# Side-chain changes at an antibody interface with a DUF4440 protein

The target is a DUF4440 domain-containing protein from Alphaproteobacteria.

Target sequence: MSEHQESIDAAMAILDDFMRSLNASDEAGVNQSFNFPHVRFTGGGDVKIFPEPGDYHLSYFRERTEADGWRRSDWDRREVIHAGPNKVHFDTQFSRYRADGSVIGSYTSIYIVTCLDGKWGIQARSSYAL

Starting antibody Fv, with heavy (HC) and light (LC) chains each numbered sequentially: VH: EVQLVESGGGLVKPGGSLKLSCAASGFYLSQNRMSWVRQTPEKRLEWVAMINISGDEKYYPDSVKGRFTISRDNAKNTLYLQMSSLRSEDTAMYYCARNAPIVRKSYWGQGTLVTVSA VL: DIQMTQSPASQSASLGESVTITCLASQTIDNYLAWYQQKPGKSPQLLIYAASNLADGVPSRFSGSGSGTKFSFKISSLQAEDFVSYYCQQFYMSVRTFGGGTKLEIK

Modelled complex:
């Protein structure tokens, strides 16, 4: 049994919610899986900041993935680096897939999931994906 | 120190069934997509099953689809392969493995032998 | 399924020589190819991932190259422990496939 297992379980569920919402094109679900301000360090070196709930739009994702034929994403690996009562750091890998099951790309990332006022959400991510 | 330990192999007659287990220590199966890979007596490596982290996607090659089922029990940190309608060509050493497209380390067990003969 | 054609099936060489092993994919797999080493009685061990990147702890005498459909794996300055078997595997499609293997034997 890992120390802070309740935090780890909650954070894992948030990562599942994010992926499910993204795959379903559920913009409200994606925003709900985040804590705000939400920060993404992109693979291209940009820092994207979403200050308020509702600021994330799925068009940002589709603009990056449309030409590649994206159909769904999935987690390959989600390893806990550090866990505390209100924060979990993950070393992750996820992959993007086309409708025929071929891989578009596979990306390592750091995900930071926080609990703010009793709500778990992804607060920040640093990704090698554009 | 990551370990994957397969068990449940043995001698079985054609048409029979067998369930393999893979006990993991040093890492969590719930954090990784996992695979079963077999090596035939001719030393050919064949991937035979994969399960994603959420468990809602399972993948099989046509050679075993409908006969093999991958599953896992996160509470026991154990991966399973249920094999049915076994054939002589299923004779192989069966490995469980962490399966990911870009990884810096691989995790493979030492295997469990399945022999299918009359 | 993506067919992986690995050649040669066997290769003899002397200590200190270099060898090259090839895998051909039946369709593009971009750079989603891995190379494994397998010692007798042991499970496969990862050497190269994403066509060209060394796995952790792998000596620099091992290298990989290629993209698309043609991939090469090279061992420079062969050492005694290198005379074992090698396999490629594609990770491009959900249905993973391996090359047929190459057994490297000391002359």
């Amino acid at each position: 049994m890992s120390e802070h297992q309740e935090s780890i379980d909650a954070a894992m569920a948030i990562l599942d919610d994010f992926m499910r919402s993204l795959n379903a094109s559920d913009e409200a679900g994606v925003n709900q899986s985040f804590n705000f301000p939400h920060v993404r360090f992109t693979g291209g070196g940009d820092v994207k900041i979403f200050p308020e709930p509702g600021d994330y739009h799925l068009s940002y994702f589709r603009e990056r993935t449309e030409a590649d034929g994206w159909r769904r994403s999935d987690w390959d690996r989600r390893e806990v680096i550090h866990a505390g009562p209100n924060k979990v750091h993950f070393d992750t890998q996820f992959s993007r897939y086309r409708a025929d099951g071929s891989v578009i790309g596979s990306y390592t990332s750091i995900y930071i999931v926080t609990c703010l006022d009793g709500k778990w959400g992804i607060q920040a991510r640093s990704s090698y994906a554009l | 120190e990551v370990q994957l330990v397969e068990s449940g192999g043995g001698l079985v007659k054609p048409g029979g069934s067998l369930k393999l287990s893979c006990a993991a220590s040093g890492f969590y199966l719930s954090q990784n997509r996992m695979s079963w890979v077999r090596q035939t007596p001719e030393k050919r490596l064949e991937w035979v099953a994969m399960i994603n982290i959420s468990g809602d996607e399972k993948y099989y090659p046509d050679s075993v689809k409908g006969r093999f089922t991958i599953s896992r029990d996160n509470a026991k940190n154990t991966l399973y392969l249920q094999m049915s309608s076994l054939r002589s060509e299923d004779t192989a050493m069966y490995y469980c493995a962490r399966n990911a497209p870009i990884v810096r380390k691989s995790y493979w067990g030492q295997g469990t032998l399945v022999t299918v003969s009359a | 399924d993506i067919q992986m054609t690995q050649s040669p099936a066997s290769q003899s060489a002397s200590l200190g020589e270099s060898v090259t092993i090839t895998c051909l994919a039946s369709q593009t797999i971009d750079n989603y190819l891995a190379w494994y080493q397998q010692k007798p009685g042991k499970s496969p061990q990862l050497l190269i991932y994403a066509a060209s990147n060394l796995a952790d702890g792998v000596p620099s005498r091992f290298s990989g190259s290629g993209s698309g459909t043609k991939f090469s794996f090279k061992i420079s300055s062969l050492q005694a422990e290198d005379f074992v078997s090698y396999y490629c595997q594609q990770f491009y499609m959900s249905v993973r496939t391996f090359g047929g293997g190459t057994k490297l034997e000391i002359k």

All structures here are modeled, so every effect on binding is a prediction and not a measurement.

## The heavy-chain loops and LC Tyr32

The first candidate is HC Ile102→Phe, in CDR-H3, where isoleucine rests against target Ser106. The change is expected to enhance affinity and is kept. Phenylalanine holds the same contact, LC Tyr32 gains packing and a hydrogen bond with that serine, and HC Pro101 settles against target Asp76. The larger ring may help seat the neighboring loops.

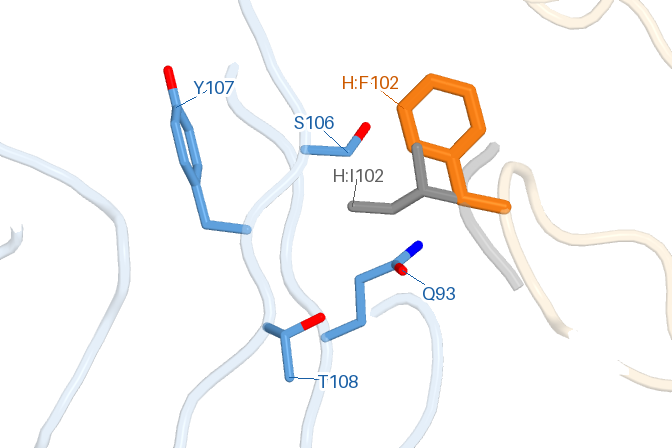
HC Ile102→Phe near target Gln93 and Ser106, with the old side chain gray, the new one orange and target residues blue. The close-ups each come from a single predicted structure, whose polar contacts are dashed; only those that persist from model to model count as bonds in the text.

Next comes HC Tyr28→Phe + HC Val103→Gln. The CDR-H1 tyrosine only grazes target Met1, and the CDR-H3 valine brushes target Arg77. Predicted affinity is essentially unchanged from the best design so far, and neither change is adopted. Phenylalanine skims target Ser2 and glutamine finds no lasting partner, suggesting that these positions are peripheral.

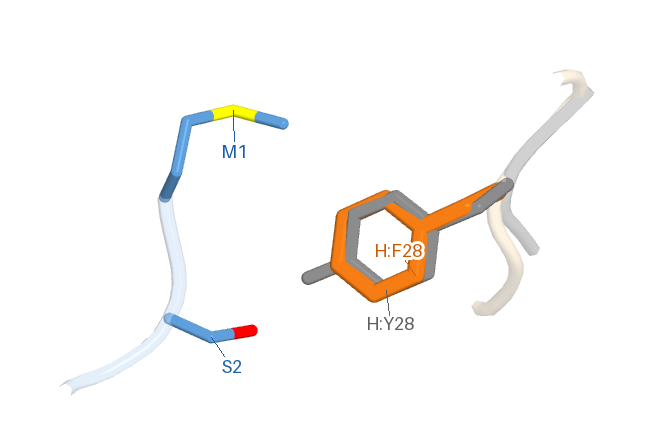
HC Tyr28→Phe beside target Met1 and Ser2.

HC Ala100→Met + HC Pro101→Tyr + LC Tyr32→Arg alters CDR-H3 and CDR-L1. Alanine and proline lie against target Asp76, and the proline backbone hydrogen-bonds to target Gln93. The tyrosine covers target Val103 and Ser106, bonding to the serine's backbone and side chain. This candidate is expected to reduce affinity sharply and is dropped. It has no reliable modeled placement, so contacts cannot explain the result.

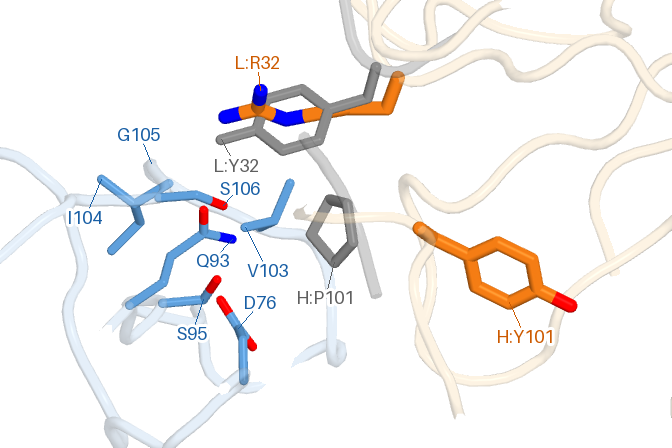
LC Tyr32→Arg and HC Pro101→Tyr with target Asp76, Gln93, Val103 and Ser106.

In CDR-H2, HC Ile53→Pro replaces a side chain lying across target strand residues Trp75, Arg77 and Arg78. Enhanced affinity is expected, and proline carries forward. It fits against target Trp75, Asp76 and Arg78, while its backbone and that of HC Ser30 gain hydrogen bonds to target Arg78. The compact, rigid ring probably shapes the loop to suit this strand.

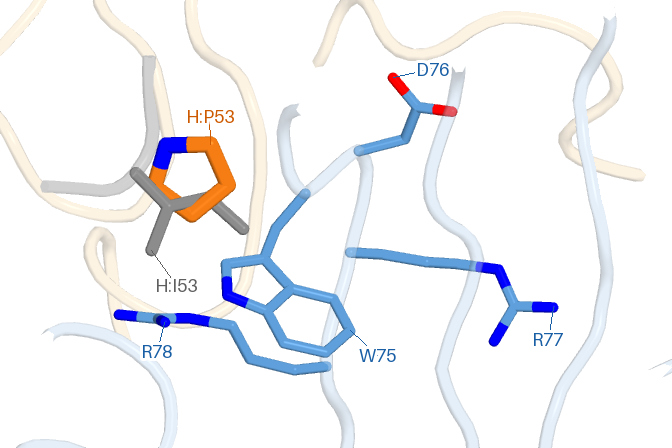
HC Ile53→Pro along target Trp75 through Arg78.

## CDR-H3 and CDR-L3

In HC Ala100→Val + HC Ser106→Gly, the alanine touches target Asp76 and the serine has no persistent target contact. The pair is expected to enhance affinity and joins the best design so far. Valine reaches target Arg77 as well as Asp76, while glycine stays out of contact. Fuller packing is a plausible cause, though glycine could also alter the loop's shape.

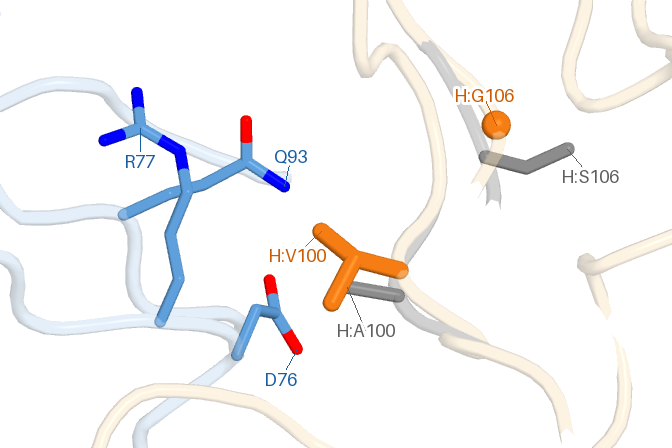
HC Ala100→Val + HC Ser106→Gly with target Asp76, Arg77 and Gln93.

The next candidate is HC Asn99→Asp + LC Phe91→Gln + LC Ser94→Thr. Of the old residues, only the serine steadily engages the target, hydrogen-bonding to the backbone of its Gly101. Together the changes are expected to enhance affinity, and all are retained. Threonine preserves that bonding, and the other two still lack steady contacts. Elsewhere, HC Arg33 gains a hydrogen bond to target Tyr97, as does HC Ser54 to target Asp16. The benefit may be indirect and cannot be assigned to one change.

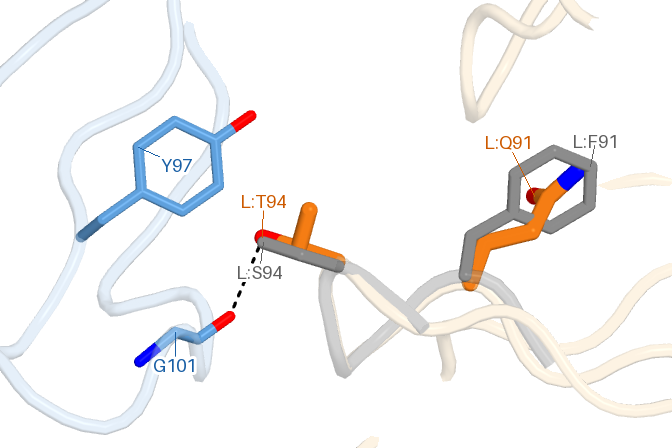
LC Ser94→Thr and LC Phe91→Gln with target Tyr97 and Gly101.

HC Val100→Tyr + HC Phe102→Ser + HC Val103→Tyr replaces residues that respectively meet target Asp76 and Arg77, rest on target Ser106, and graze target Arg77. Reduced affinity is expected, so the set is discarded. Both tyrosines press against target Arg77, but serine gives up the contact with target Ser106, and the hydrogen bonds to target Ser2, Asp16 and Tyr97 disappear. Losing the phenylalanine may outweigh the added packing.

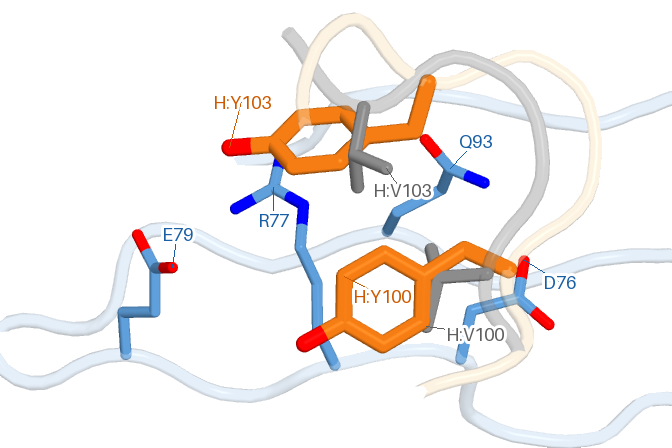
HC Val100→Tyr and HC Val103→Tyr near target Asp76, Arg77 and Glu79.

## Around the target's Asp74–Arg78 strand

In HC Asn32→Leu + HC Pro53→Asp, the asparagine lightly touches target Asp76, Arg77 and Glu79, and the proline sits on target Trp75, Asp76 and Arg78. The pair is expected to reduce affinity greatly and is not kept. Leucine makes only glancing contact, while aspartate lands beside target Asp74. The antibody shifts, forming salt bridges to target Arg71 and Arg72 but losing the backbone bonds from HC Ser30 and Gln31 to target Arg78. Charge repulsion and lost proline rigidity are likely contributors.

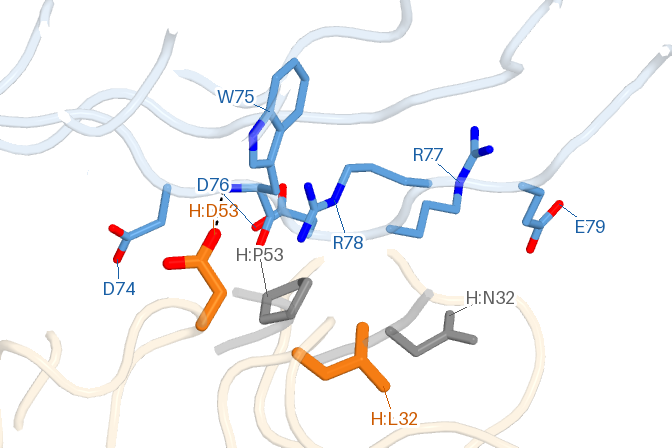
HC Asn32→Leu + HC Pro53→Asp along target Asp74 through Glu79.

HC Arg33→Met changes a CDR-H1 residue that forms salt bridges with target Asp74 and Asp76 and hydrogen-bonds to target Tyr97 and the backbone of Trp75. Its own backbone pairs with that of target Asp76. Affinity is expected to stay about level, and arginine remains. Methionine keeps only the backbone pairing. Perhaps arginine's polar contacts barely repay the cost of shedding water.

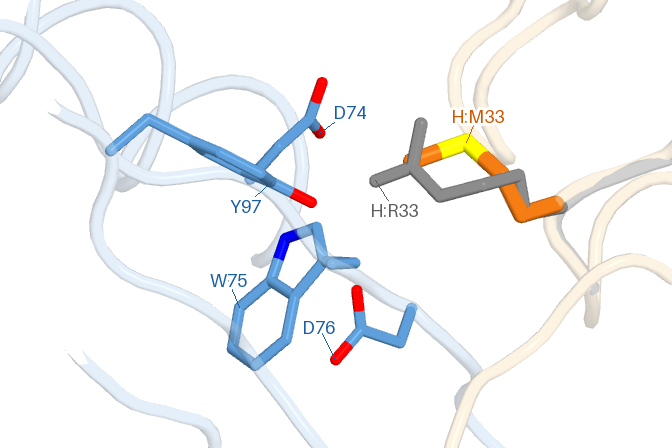
HC Arg33→Met facing target Asp74, Trp75, Asp76 and Tyr97.

## CDR-H1 and CDR-L1

HC Ser30→Lys + LC Tyr32→Glu involves a serine whose backbone bonds to target Arg78 and the tyrosine over target Val103 and Ser106. A large reduction in affinity is expected, and the candidate is set aside. Lysine keeps the backbone bond, adds a salt bridge to target Asp9 and touches target Met12, although bonds to target Ser2 and Asp16 lapse elsewhere. Glutamate reaches only target Val103, so the lost hold on target Ser106 is a likely cost.

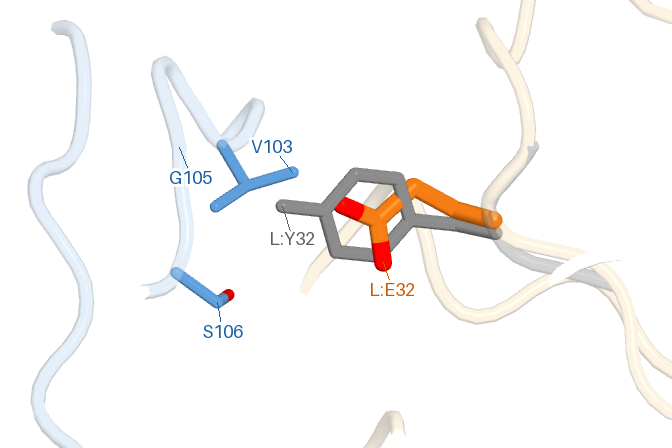
LC Tyr32→Glu beside target Val103, Gly105 and Ser106.

HC Arg33→Ile + LC Tyr32→Met replaces the arginine bridging target Asp74 and Asp76, along with the same tyrosine. This is expected to reduce affinity, leaving the best design so far in place. Isoleucine packs against target Asp76 and keeps the backbone pairing, while methionine touches target Val103 but not Ser106. Since arginine could be exchanged earlier with little effect, suspicion falls on the missing tyrosine, though isoleucine may contribute.

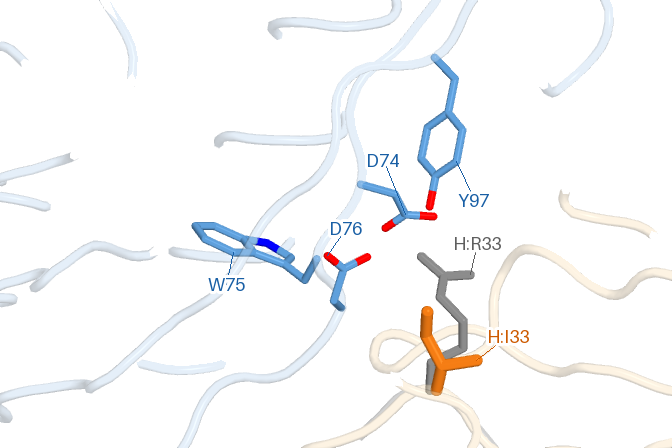
HC Arg33→Ile with target Asp74, Trp75, Asp76 and Tyr97.

## LC Tyr92 and the heavy-chain contacts

HC Tyr28→Phe + HC Pro53→Glu + LC Tyr92→Gly spans the interface. HC Tyr28 now bonds to target Ser2, and the proline sits on the target strand around Asp76. LC Tyr92 bonds to target Arg98 and lies against target loop residues Ser102 and Val103. The combination is expected to reduce affinity substantially and is rejected. Phenylalanine loses the hydrogen bond, and glycine retains only backbone pairing with target Val103. Glutamate forms a salt bridge with target Arg78 but approaches the like-charged target Asp16. Both that repulsion and lost aromatic packing could matter.

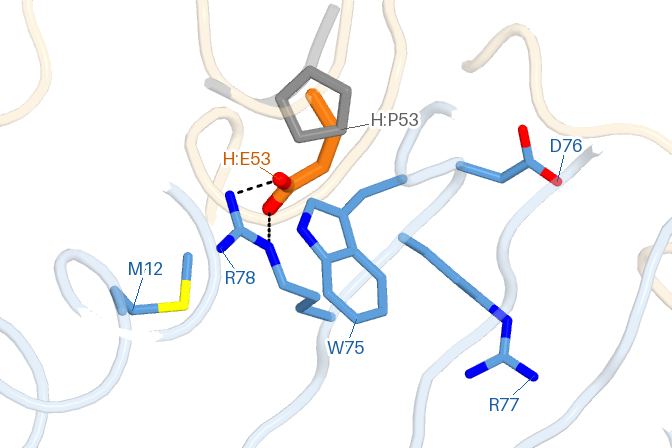
HC Pro53→Glu near target Met12 and Trp75 through Arg78.

HC Arg98→Asn + LC Tyr92→Leu exchanges the salt-bridge partner of target Glu79 and the tyrosine on the target loop. Reduced affinity is expected, and neither change is taken up. Asparagine makes no stable contact. Leucine keeps target Ser102 and the backbone pairing, but loses the bond to target Arg98 and the packing against target Val103. Either shorter side chain could be responsible.

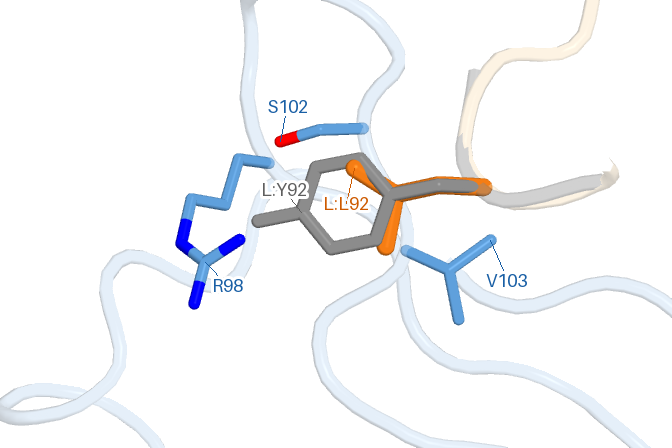
LC Tyr92→Leu with target Arg98, Ser102 and Val103.

In HC Arg33→His + HC Glu57→Trp, the arginine pairs with target Asp74 and Asp76, and the CDR-H2 glutamate with target Arg72. The candidate is expected to reduce affinity and is not adopted. Histidine keeps the bonds to the target backbone and tryptophan lies against target Arg72, but the salt bridges vanish. Given the tolerance for methionine at HC position 33, the lost glutamate may matter more, although it is never changed alone.

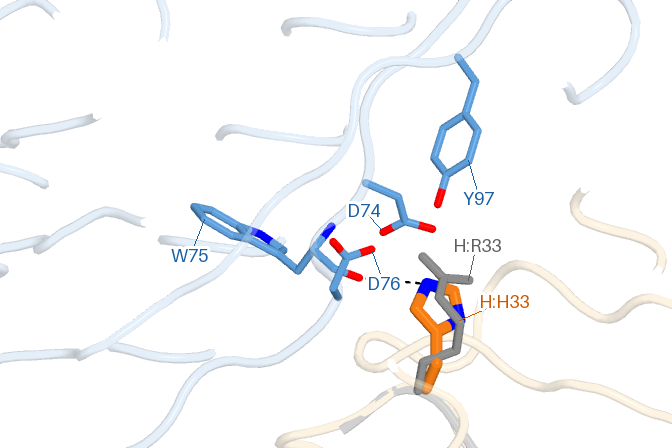
HC Arg33→His beside target Asp74, Trp75, Asp76 and Tyr97.

## The whole interface

The overall best design carries HC Ile53→Pro + HC Asn99→Asp + HC Ala100→Val + HC Ile102→Phe + HC Ser106→Gly + LC Phe91→Gln + LC Ser94→Thr. Its interface is modeled with confidence, and these changes are expected to enhance affinity greatly over the start.

Final sequence: VH: EVQLVESGGGLVKPGGSLKLSCAASGFYLSQNRMSWVRQTPEKRLEWVAMINPSGDEKYYPDSVKGRFTISRDNAKNTLYLQMSSLRSEDTAMYYCARDVPFVRKGYWGQGTLVTVSA VL: DIQMTQSPASQSASLGESVTITCLASQTIDNYLAWYQQKPGKSPQLLIYAASNLADGVPSRFSGSGSGTKFSFKISSLQAEDFVSYYCQQQYMTVRTFGGGTKLEIK

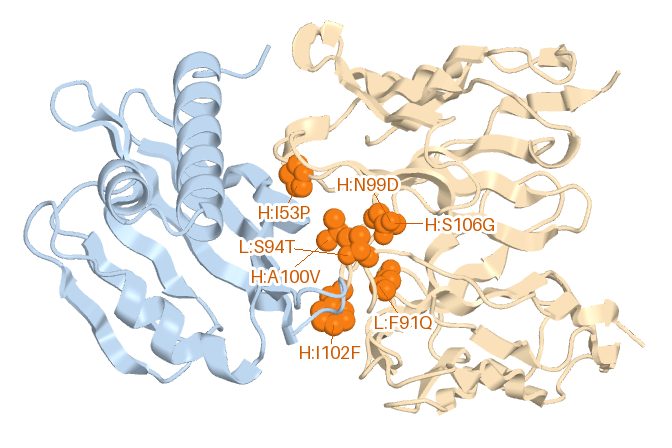
The final complex, with the target pale blue, the antibody pale orange and side chains that differ from the start as orange spheres.

The predictions favor a binder that follows the target's Asp74–Arg78 strand through backbone hydrogen bonds from HC positions 30, 31 and 33, with a compact proline at HC 53. They also favor phenylalanine at HC 102, against target Ser106. Valine at HC 100 and threonine at LC 94 fit well, though their support comes only from combined changes.

Combined changes likewise argue for keeping LC Tyr32 and Tyr92, whose rings pack and hydrogen-bond around target Arg98, Val103 and Ser106, and for keeping the salt bridges of HC Glu57 and Arg98. The charge at HC 33 and the hydroxyl at HC 28 appear less important. The predictions disfavor combinations that put an acid at HC 53, put bulky residues at HC 100 or 101, or remove either of those light-chain tyrosines, even when new contacts appear elsewhere.